# Shaping a minibinder for a Knr4/Smi1-like protein

A tyrosine stands on one of the target's helices, with leucines for neighbours. Its ring offers a greasy face and its hydroxyl a hydrogen bond, so a binder can meet it in two ways. The target is a Knr4/Smi1-like domain-containing protein from Halobacillus litoralis, and the design is a helical minibinder of 93 residues. Every structure and binding effect here comes from computation, not from measurement.

The target sequence: MNLDIWVTNYDADPYKLGDIDELTINAYERSLKLKLPLSYKRILQNQNGGTIKYNSIHVGGFQEEDVYLEINHIYGVGYPGLLDSPYLIKEWDLLQDILVFNGEGNAWFALDYSSEPPHVIYIEADSKEVMKVAASFEEFLKNLLIKN

The starting binder: MEDAIEYSEELLEISEAVLNNPLSDEEMLDKAVEFEVAGTRLVRAVQHEARKTGKTVEEVLKELEEQSEAYRKFIELLGETVKKFEEFNKRRQ

Modelled complex:
């Protein structure tokens, strides 16, 4: 699994939070009563959220065509970031038992804890339509790409 | 408004635990995280109440101050609590 996903030379990255260590991540998990996927914790050890090197995620296709969704950042543990999920769920009437890890108001990516391990979903804000993106966060990371 | 009162109660409880007890480094870390989570939830609950009712955030905070003894006490302790967390964070560096 490629853990080198972050843009690191971006001084004013709006998605990057202060560095975080494993002990602090574990404390957040205890407080939130959830477990982040191991692959998520691994990328956080390198950088606590931020802009990523990729611009798209490939989703296994509808009958006729593959689906590509835009994505350019992943939230870190903190605020603004993963701690916003309860607010976003309430404000936008989203699914329960999710952890939102990407989005800027028109659509979001989230971990869906209705399964164990949690799978990755994509949610459109207006329609509330939900698309399964990956069976795990690890698979999600493997499917990131650059699309022109 | 009930969510904001509940989160204020959590913040007060955390503040009192931090200020009144000799906590281990692990316990302090847990309290610092709990404080950030509850604080974020309070800010968002106030913003939600303002939007729902058409009030400003300032008006909602004034009402929260009037309605919640826990909020008032939490605010009284806030400076001291933050200082305690700052001292802890410096120790860890």
């Amino acid at each position: 699994m490629n853990l080198d996903i972050w843009v690191t030379n971006y001084d004013a990255d709006p998605y990057k939070l202060g560095d975080i260590d494993e002990l602090t991540i574990n404390a957040y998990e205890r407080s939130l009563k959830l477990k982040l996927p191991l692959s998520y914790k691994r990328i956080l050890q390198n950088q606590n959220g931020g802009t990523i090197k990729y611009n798209s995620i490939h989703v296994g296709g509808f009958q006729e065509e593959d689906v590509y969704l835009e994505i350019n950042h992943i939230y870190g543990v903190g605020y603004p970031g993963l701690l916003d999920s309860p607010y976003l769920i309430k404000e936008w009437d989203l699914l329960q038992d999710i952890l939102v890890f990407n989005g800027e108001g028109n659509a979001w990516f989230a971990l869906d804890y209705s399964s164990e391990p949690p799978h990755v979903i994509y949610i459109e804000a207006d329609s509330k339509e939900v698309m399964k993106v990956a069976a795990s966060f690890e698979e999600f990371l493997k499917n990131l790409l650059i699309k022109n | 408004m009930e969510d904001a009162i509940e989160y204020s109660e959590e913040l007060l409880e955390i503040s009192e635990a931090v200020l009144n007890n000799p906590l281990s480094d692990e316990e302090m870390l847990d309290k610092a995280v709990e404080f950030e989570v509850a604080g974020t939830r309070l800010v968002r609950a106030v913003q939600h109440e303002a939007r729902k009712t058409g009030k400003t955030v300032e008006e909602v905070l004034k009402e929260l101050e009037e309605q919640s003894e826990a909020y008032r006490k939490f605010i009284e302790l806030l400076g001291e609590t933050v200082k305690k967390f700052e001292e802890f964070n410096k120790r860890r560096q």

That tyrosine is the target's Y28. The binder lays its second helix across the site, from the target's L23 and A27, past Y28, L32 and L83, to Y79, D84 and Y87. Around the edges, the binder's D3, D30, R51 and R92 form salt bridges with the target's K90, R30, E91 and D21, respectively.

Each mutant is compared with the parent sequence, meaning the best design so far. Mutations always refer to the binder.

## The rim near the target's K90

D3, on the binder's first helix, pairs with the target's K90. Is the D3S mutant predicted to be a poorer binder than the parent sequence?

Yes, a poorer one. Serine hydrogen-bonds to the target's E91 instead, while the binder's E6 takes over K90. Other contacts shift too: the binder's R41 reaches the target's P86, but R51 loses Y87 and E91, and V37 loses L32. The new arrangement apparently does not repay what is given up, and D3 stays.

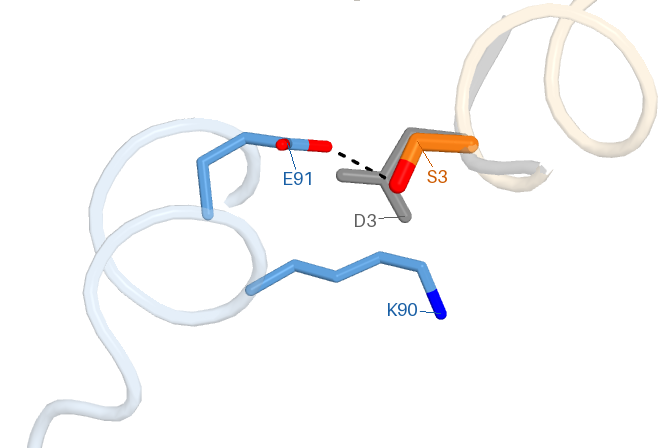
D3S near the target's K90 and E91, with the old binder laid onto the new pose; the old side chain is gray, the new one orange and the target's residues blue. Dashes in these pictures mark polar contacts in a single prediction; the text counts only contacts that most of the models share.

## Along the second helix

The binder's E36 hydrogen-bonds to the target's Y28 and rests against L83. Is E36D expected to raise affinity or reduce it?

It is expected to raise it. Aspartate keeps the hydrogen bond and now lies against Y28 itself, while the binder's T40 picks up L83. A side chain shorter by one carbon probably delivers the same carboxylate with less floppiness and a closer fit. E36D enters the parent sequence.

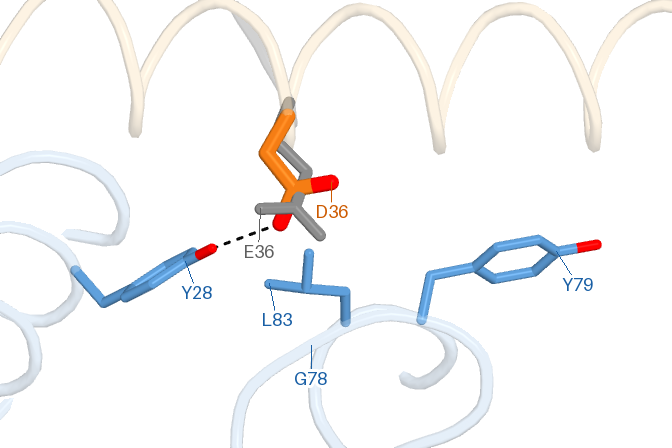
E36D with the target's Y28, G78, Y79 and L83.

One turn along, the binder's T40 touches the target's Y79 and L83. If the T40S mutant were built, should we expect it to beat the parent sequence?

Probably not; it is predicted to fall short. Serine reaches the same neighbours, so the contacts alone do not explain the loss. Threonine's extra methyl group may fill the space between ring and leucine more fully.

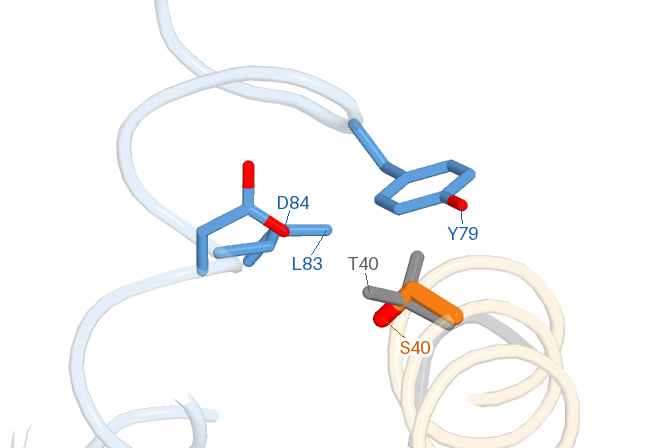
T40S with the target's Y79, L83 and D84.

The binder's R44 lies against the target's Y79 and Y87 and forms a salt bridge with D84. Can R44K be regarded as beneficial?

No, it is predicted to be detrimental. Lysine keeps those partners, though farther along the helix the binder's H48 loses touch with the target's K90, and R51 no longer rests against E91. Positive charge is apparently not the whole story: arginine's flat end may suit the tyrosines better than lysine's compact tip.

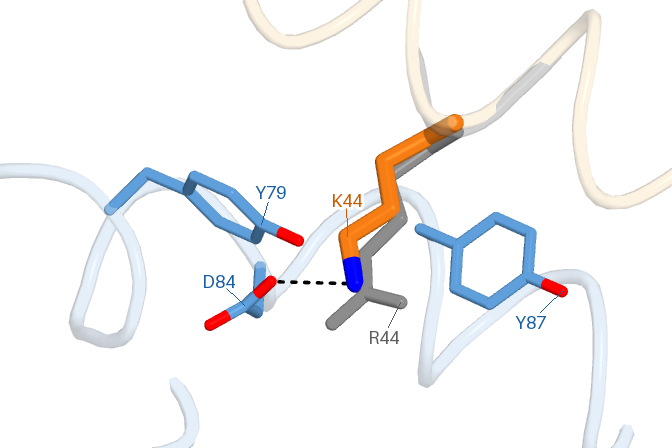
R44K with the target's Y79, D84 and Y87.

Near the start of this helix, the binder's L29 now nestles against the target's L23, T24 and A27. Does L29I favour or disfavour binding in the model?

It strongly disfavours binding. Isoleucine keeps L23 and T24 but misses A27, and the distant contact between the binder's H48 and the target's K90 also goes. The two side chains are isomers, so shape is the likely cause: isoleucine branches right beside the backbone, leucine one carbon farther out.

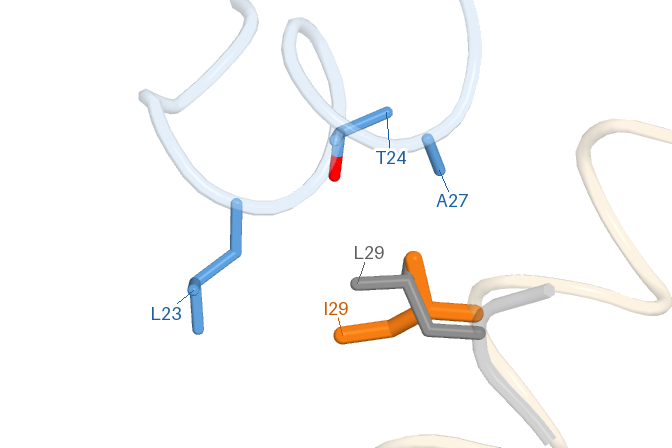
L29I with the target's L23, T24 and A27.

Back at the binder's D36, the side chain both hydrogen-bonds to the target's Y28 and leans on it. Is D36S bad news for binding?

Yes, predicted binding suffers. Serine still makes the hydrogen bond but no longer leans on the tyrosine. A small polar group seems insufficient here, so the parent sequence keeps D36.

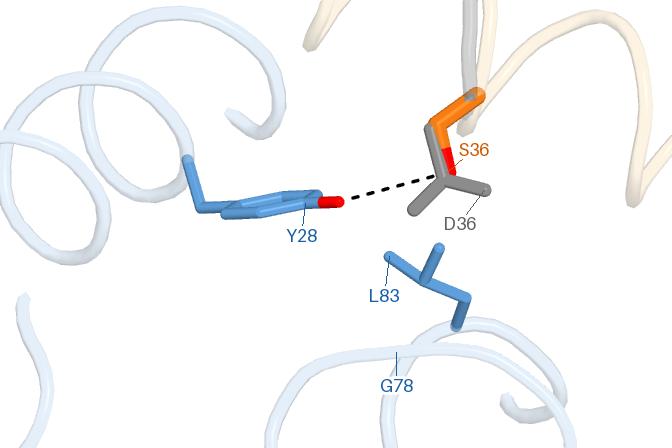
D36S with the target's Y28, G78 and L83.

## The first helix and the contact with A27

E10, on the binder's first helix, has no lasting contact with the target. Is the E10Q mutant predicted to bind more poorly than the parent sequence?

No, it is predicted to bind better. Glutamine makes no lasting contact either, so the interface offers no explanation. Removing a negative charge from an acid-rich helix might ease repulsion, but that is a guess. E10Q is carried forward alongside E36D.

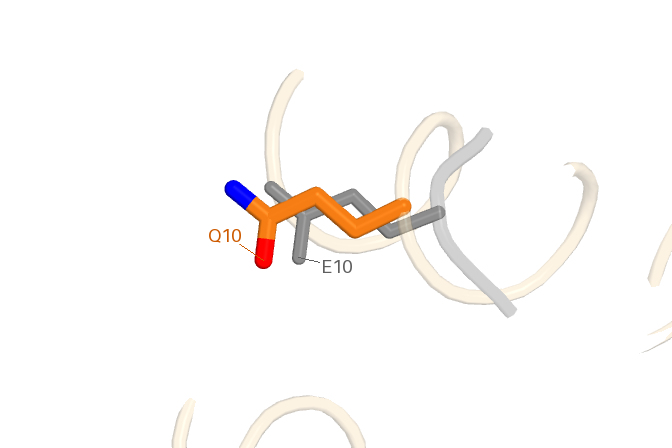
E10Q, with no target residue close enough to be drawn.

On the second helix, the binder's V33 sits against the target's A27 and Y28. Is V33S expected to enhance affinity or reduce it?

It is expected to reduce it sharply. Serine still touches both and even adds hydrogen bonds to the target's S31 and the backbone of A27. On either side, however, the binder's L29 loses A27 and V37 loses Y28. New hydrogen bonds, which compete with water, seem a poor trade for a snug nonpolar fit.

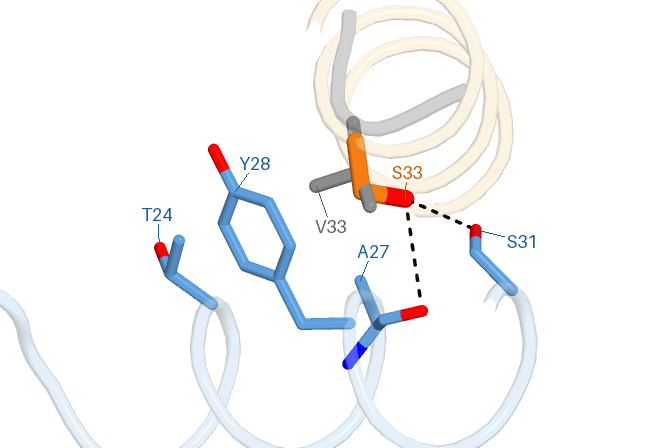
V33S with the target's T24, A27, Y28 and S31.

The binder's E2, at the beginning of the first helix, has no steady partner on the target. Would an E2S mutant be expected to outdo the parent sequence?

Probably not; the two come out about even. Serine finds no partner either, and E2 is retained. This also limits the guess about E10Q, since removing a negative charge does not help at every position.

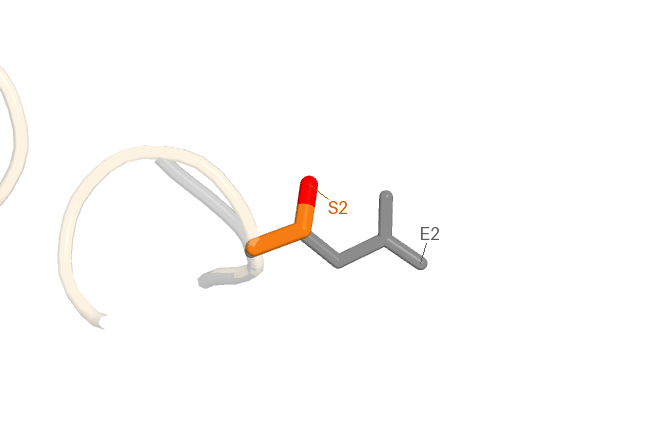
E2S, with no target residue close enough to be drawn.

## Around Y28 and K90

Consider again the binder's D36, hydrogen-bonded to the target's Y28 and pressed against it. Can D36N be counted as beneficial?

No, the prediction is that it does harm. Asparagine is nearly the same size and keeps the hydrogen bond, yet loses the close fit against Y28, as serine did. A charged carboxylate may hold the tyrosine hydroxyl more firmly than a neutral group can.

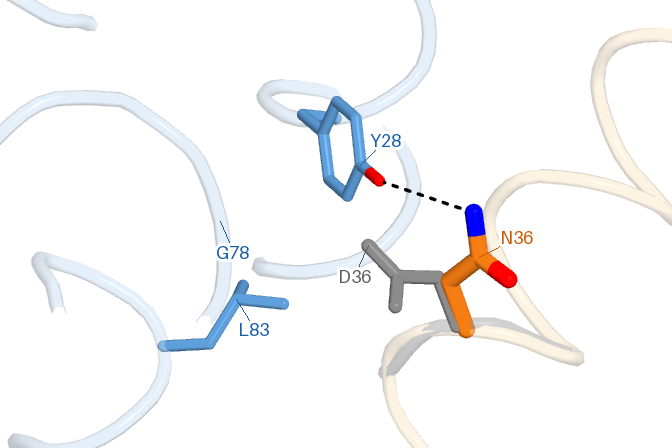
D36N with the target's Y28, G78 and L83.

At the rim, the binder's D3 still has its salt bridge to the target's K90. Does D3N favour or disfavour predicted binding?

It disfavours binding. Asparagine only grazes K90. With both neutral replacements falling behind, and this one so close to aspartate in shape, the charge is probably what counts.

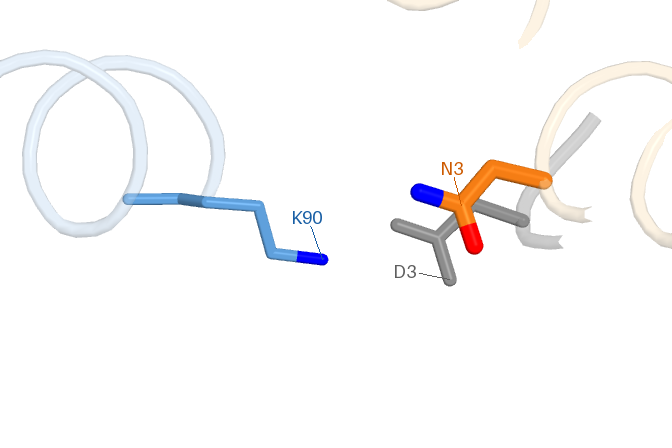
D3N with the target's K90.

The binder's V37 fits among the target's Y28, L32 and L83. Does V37S spell trouble for binding?

Yes, predicted binding suffers badly. Serine loses L32 and scarcely reaches Y28 or L83. Farther along, the binder's T40 lets go of L83, and H48 and R51 lose their polar links to the target's E91. Valine probably anchors the helix in this hydrophobic patch, which a small hydroxyl cannot fill.

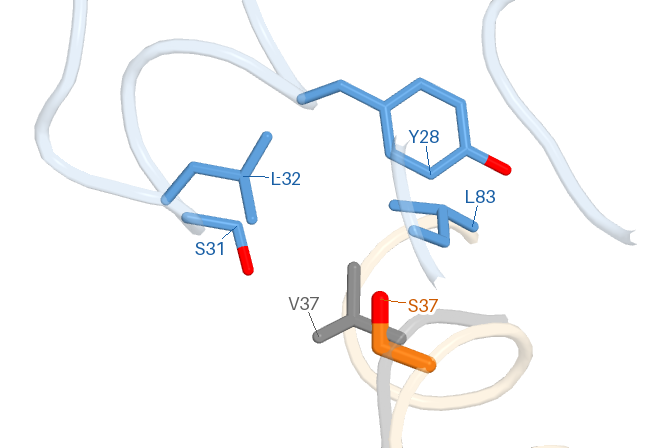
V37S with the target's Y28, S31, L32 and L83.

Next door, the binder's D36 holds the target's Y28 from the middle of the second helix. Is the D36P mutant predicted to be a poorer binder than the parent sequence?

Yes, far poorer. The modelling yields no trustworthy arrangement of the complex, so new contacts cannot be described. Proline has no carboxylate and no backbone NH, and it probably disrupts the very helix that carries the interface.

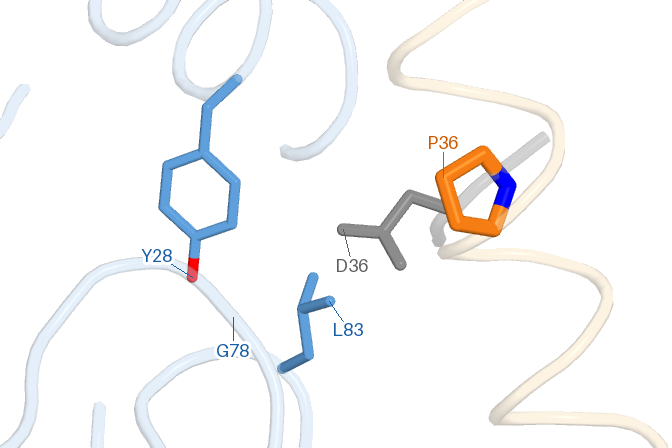
D36P with the target's Y28, G78 and L83.

## Beside Y87 and E91

The binder's R44 remains against the target's Y79 and Y87, paired with D84. Is R44H expected to strengthen binding or weaken it?

It is expected to strengthen it. Histidine keeps both tyrosines, and in place of the salt bridge it sits against D84 and hydrogen-bonds to it. Together with the lysine result, this suggests that a flat, polar group matters more here than a full positive charge, and histidine supplies one on a shorter tether. R44H joins the parent sequence.

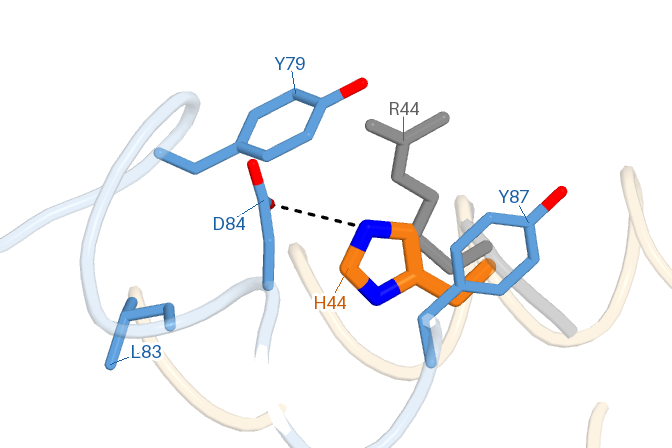
R44H with the target's Y79, L83, D84 and Y87.

Two turns on, the binder's R51 forms a salt bridge with the target's E91. If R51Q were made, would we expect it to beat the parent sequence?

Probably not; they are predicted to be about level. Glutamine merely brushes Y87 and E91, yet little is lost. This peripheral salt bridge may be worth little, perhaps because water competes for both charges. R51 is kept.

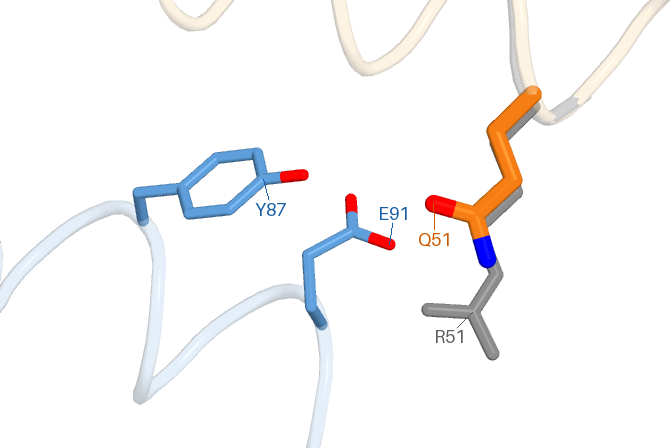
R51Q with the target's Y87 and E91.

## The two ends of the binding helix

Return to the binder's L29, which spans the target's L23, T24 and A27. Can L29M be regarded as helpful?

No, it is predicted to be detrimental. Methionine reaches L23 and A27 but drops T24. Its slender, flexible chain seems to cover the patch less well than leucine's forked end.

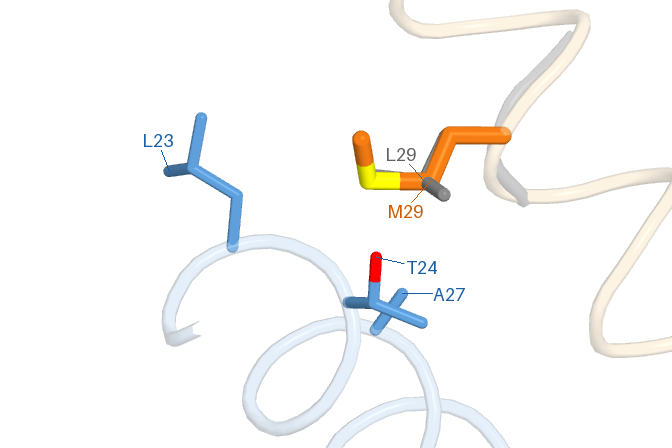
L29M with the target's L23, T24 and A27.

With L29 still against the target's L23, T24 and A27, does the smaller L29V favour or disfavour binding in the model?

It disfavours binding. Like isoleucine, valine branches beside the backbone and misses A27 while keeping the others. Each replacement leaves part of the patch uncovered, though the contacts do not explain why isoleucine costs the most.

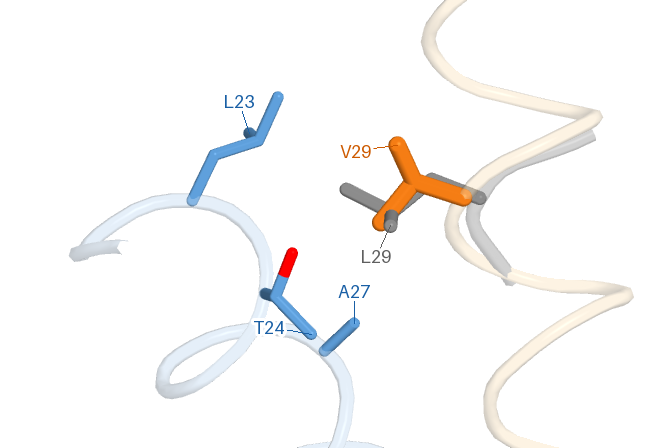
L29V with the target's L23, T24 and A27.

The binder's H44 touches the target's Y79, D84 and Y87 and hydrogen-bonds to D84. Is H44I bad news for binding?

Yes, predicted binding drops. Isoleucine stays against the tyrosines but loses D84 altogether, and the binder's H48 slips off the target's K90. A purely nonpolar side chain probably leaves the aspartate without the partner it needs, so H44 stays.

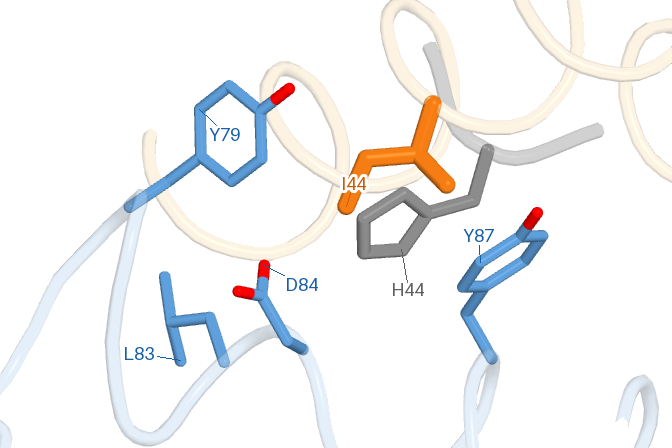
H44I with the target's Y79, L83, D84 and Y87.

## The whole interface

The best design carries E10Q, E36D and R44H. It is predicted to bind far better than the starting binder, and its interface is modelled with confidence.

Its sequence: MEDAIEYSEQLLEISEAVLNNPLSDEEMLDKAVEFDVAGTRLVHAVQHEARKTGKTVEEVLKELEEQSEAYRKFIELLGETVKKFEEFNKRRQ

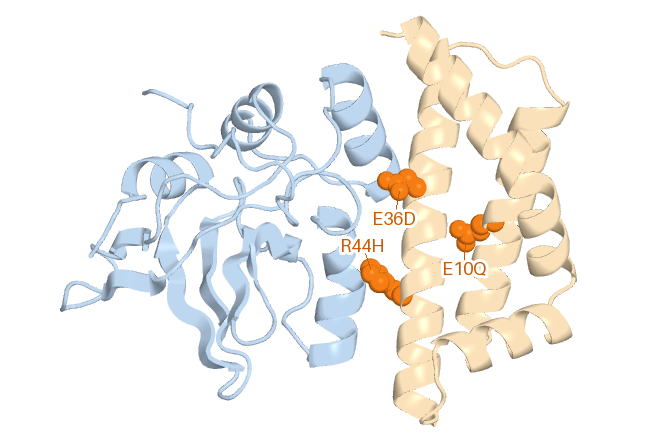
The whole final complex, with the target pale blue, the binder pale orange and the side chains that differ from the start as orange spheres.

So what does this target want from a binder? The predictions favour an unbroken helix with a well-fitted nonpolar stripe: leucine at 29 for the target's L23, T24 and A27, valine at 33 for A27 and Y28, and valine at 37 for Y28, L32 and L83. Threonine at 40 extends that stripe to Y79.

Beside it, they favour compact polar residues that both touch and hydrogen-bond to their partners: aspartate at 36 for the target's Y28, and histidine at 44 for D84 and its neighbouring tyrosines. At the rim, aspartate at 3 is preferred opposite K90, whereas position 51 tolerates glutamine. Glutamine at 10 helps for reasons the contacts do not reveal. The binder's D30, H48 and R92 also touch the target, but their worth is untested.

The predictions argue most strongly against serine at 33 or 37, isoleucine at 29 and proline at 36. They also warn against assuming that a similar side chain will do, since even T40S, R44K and D36N are expected to weaken binding.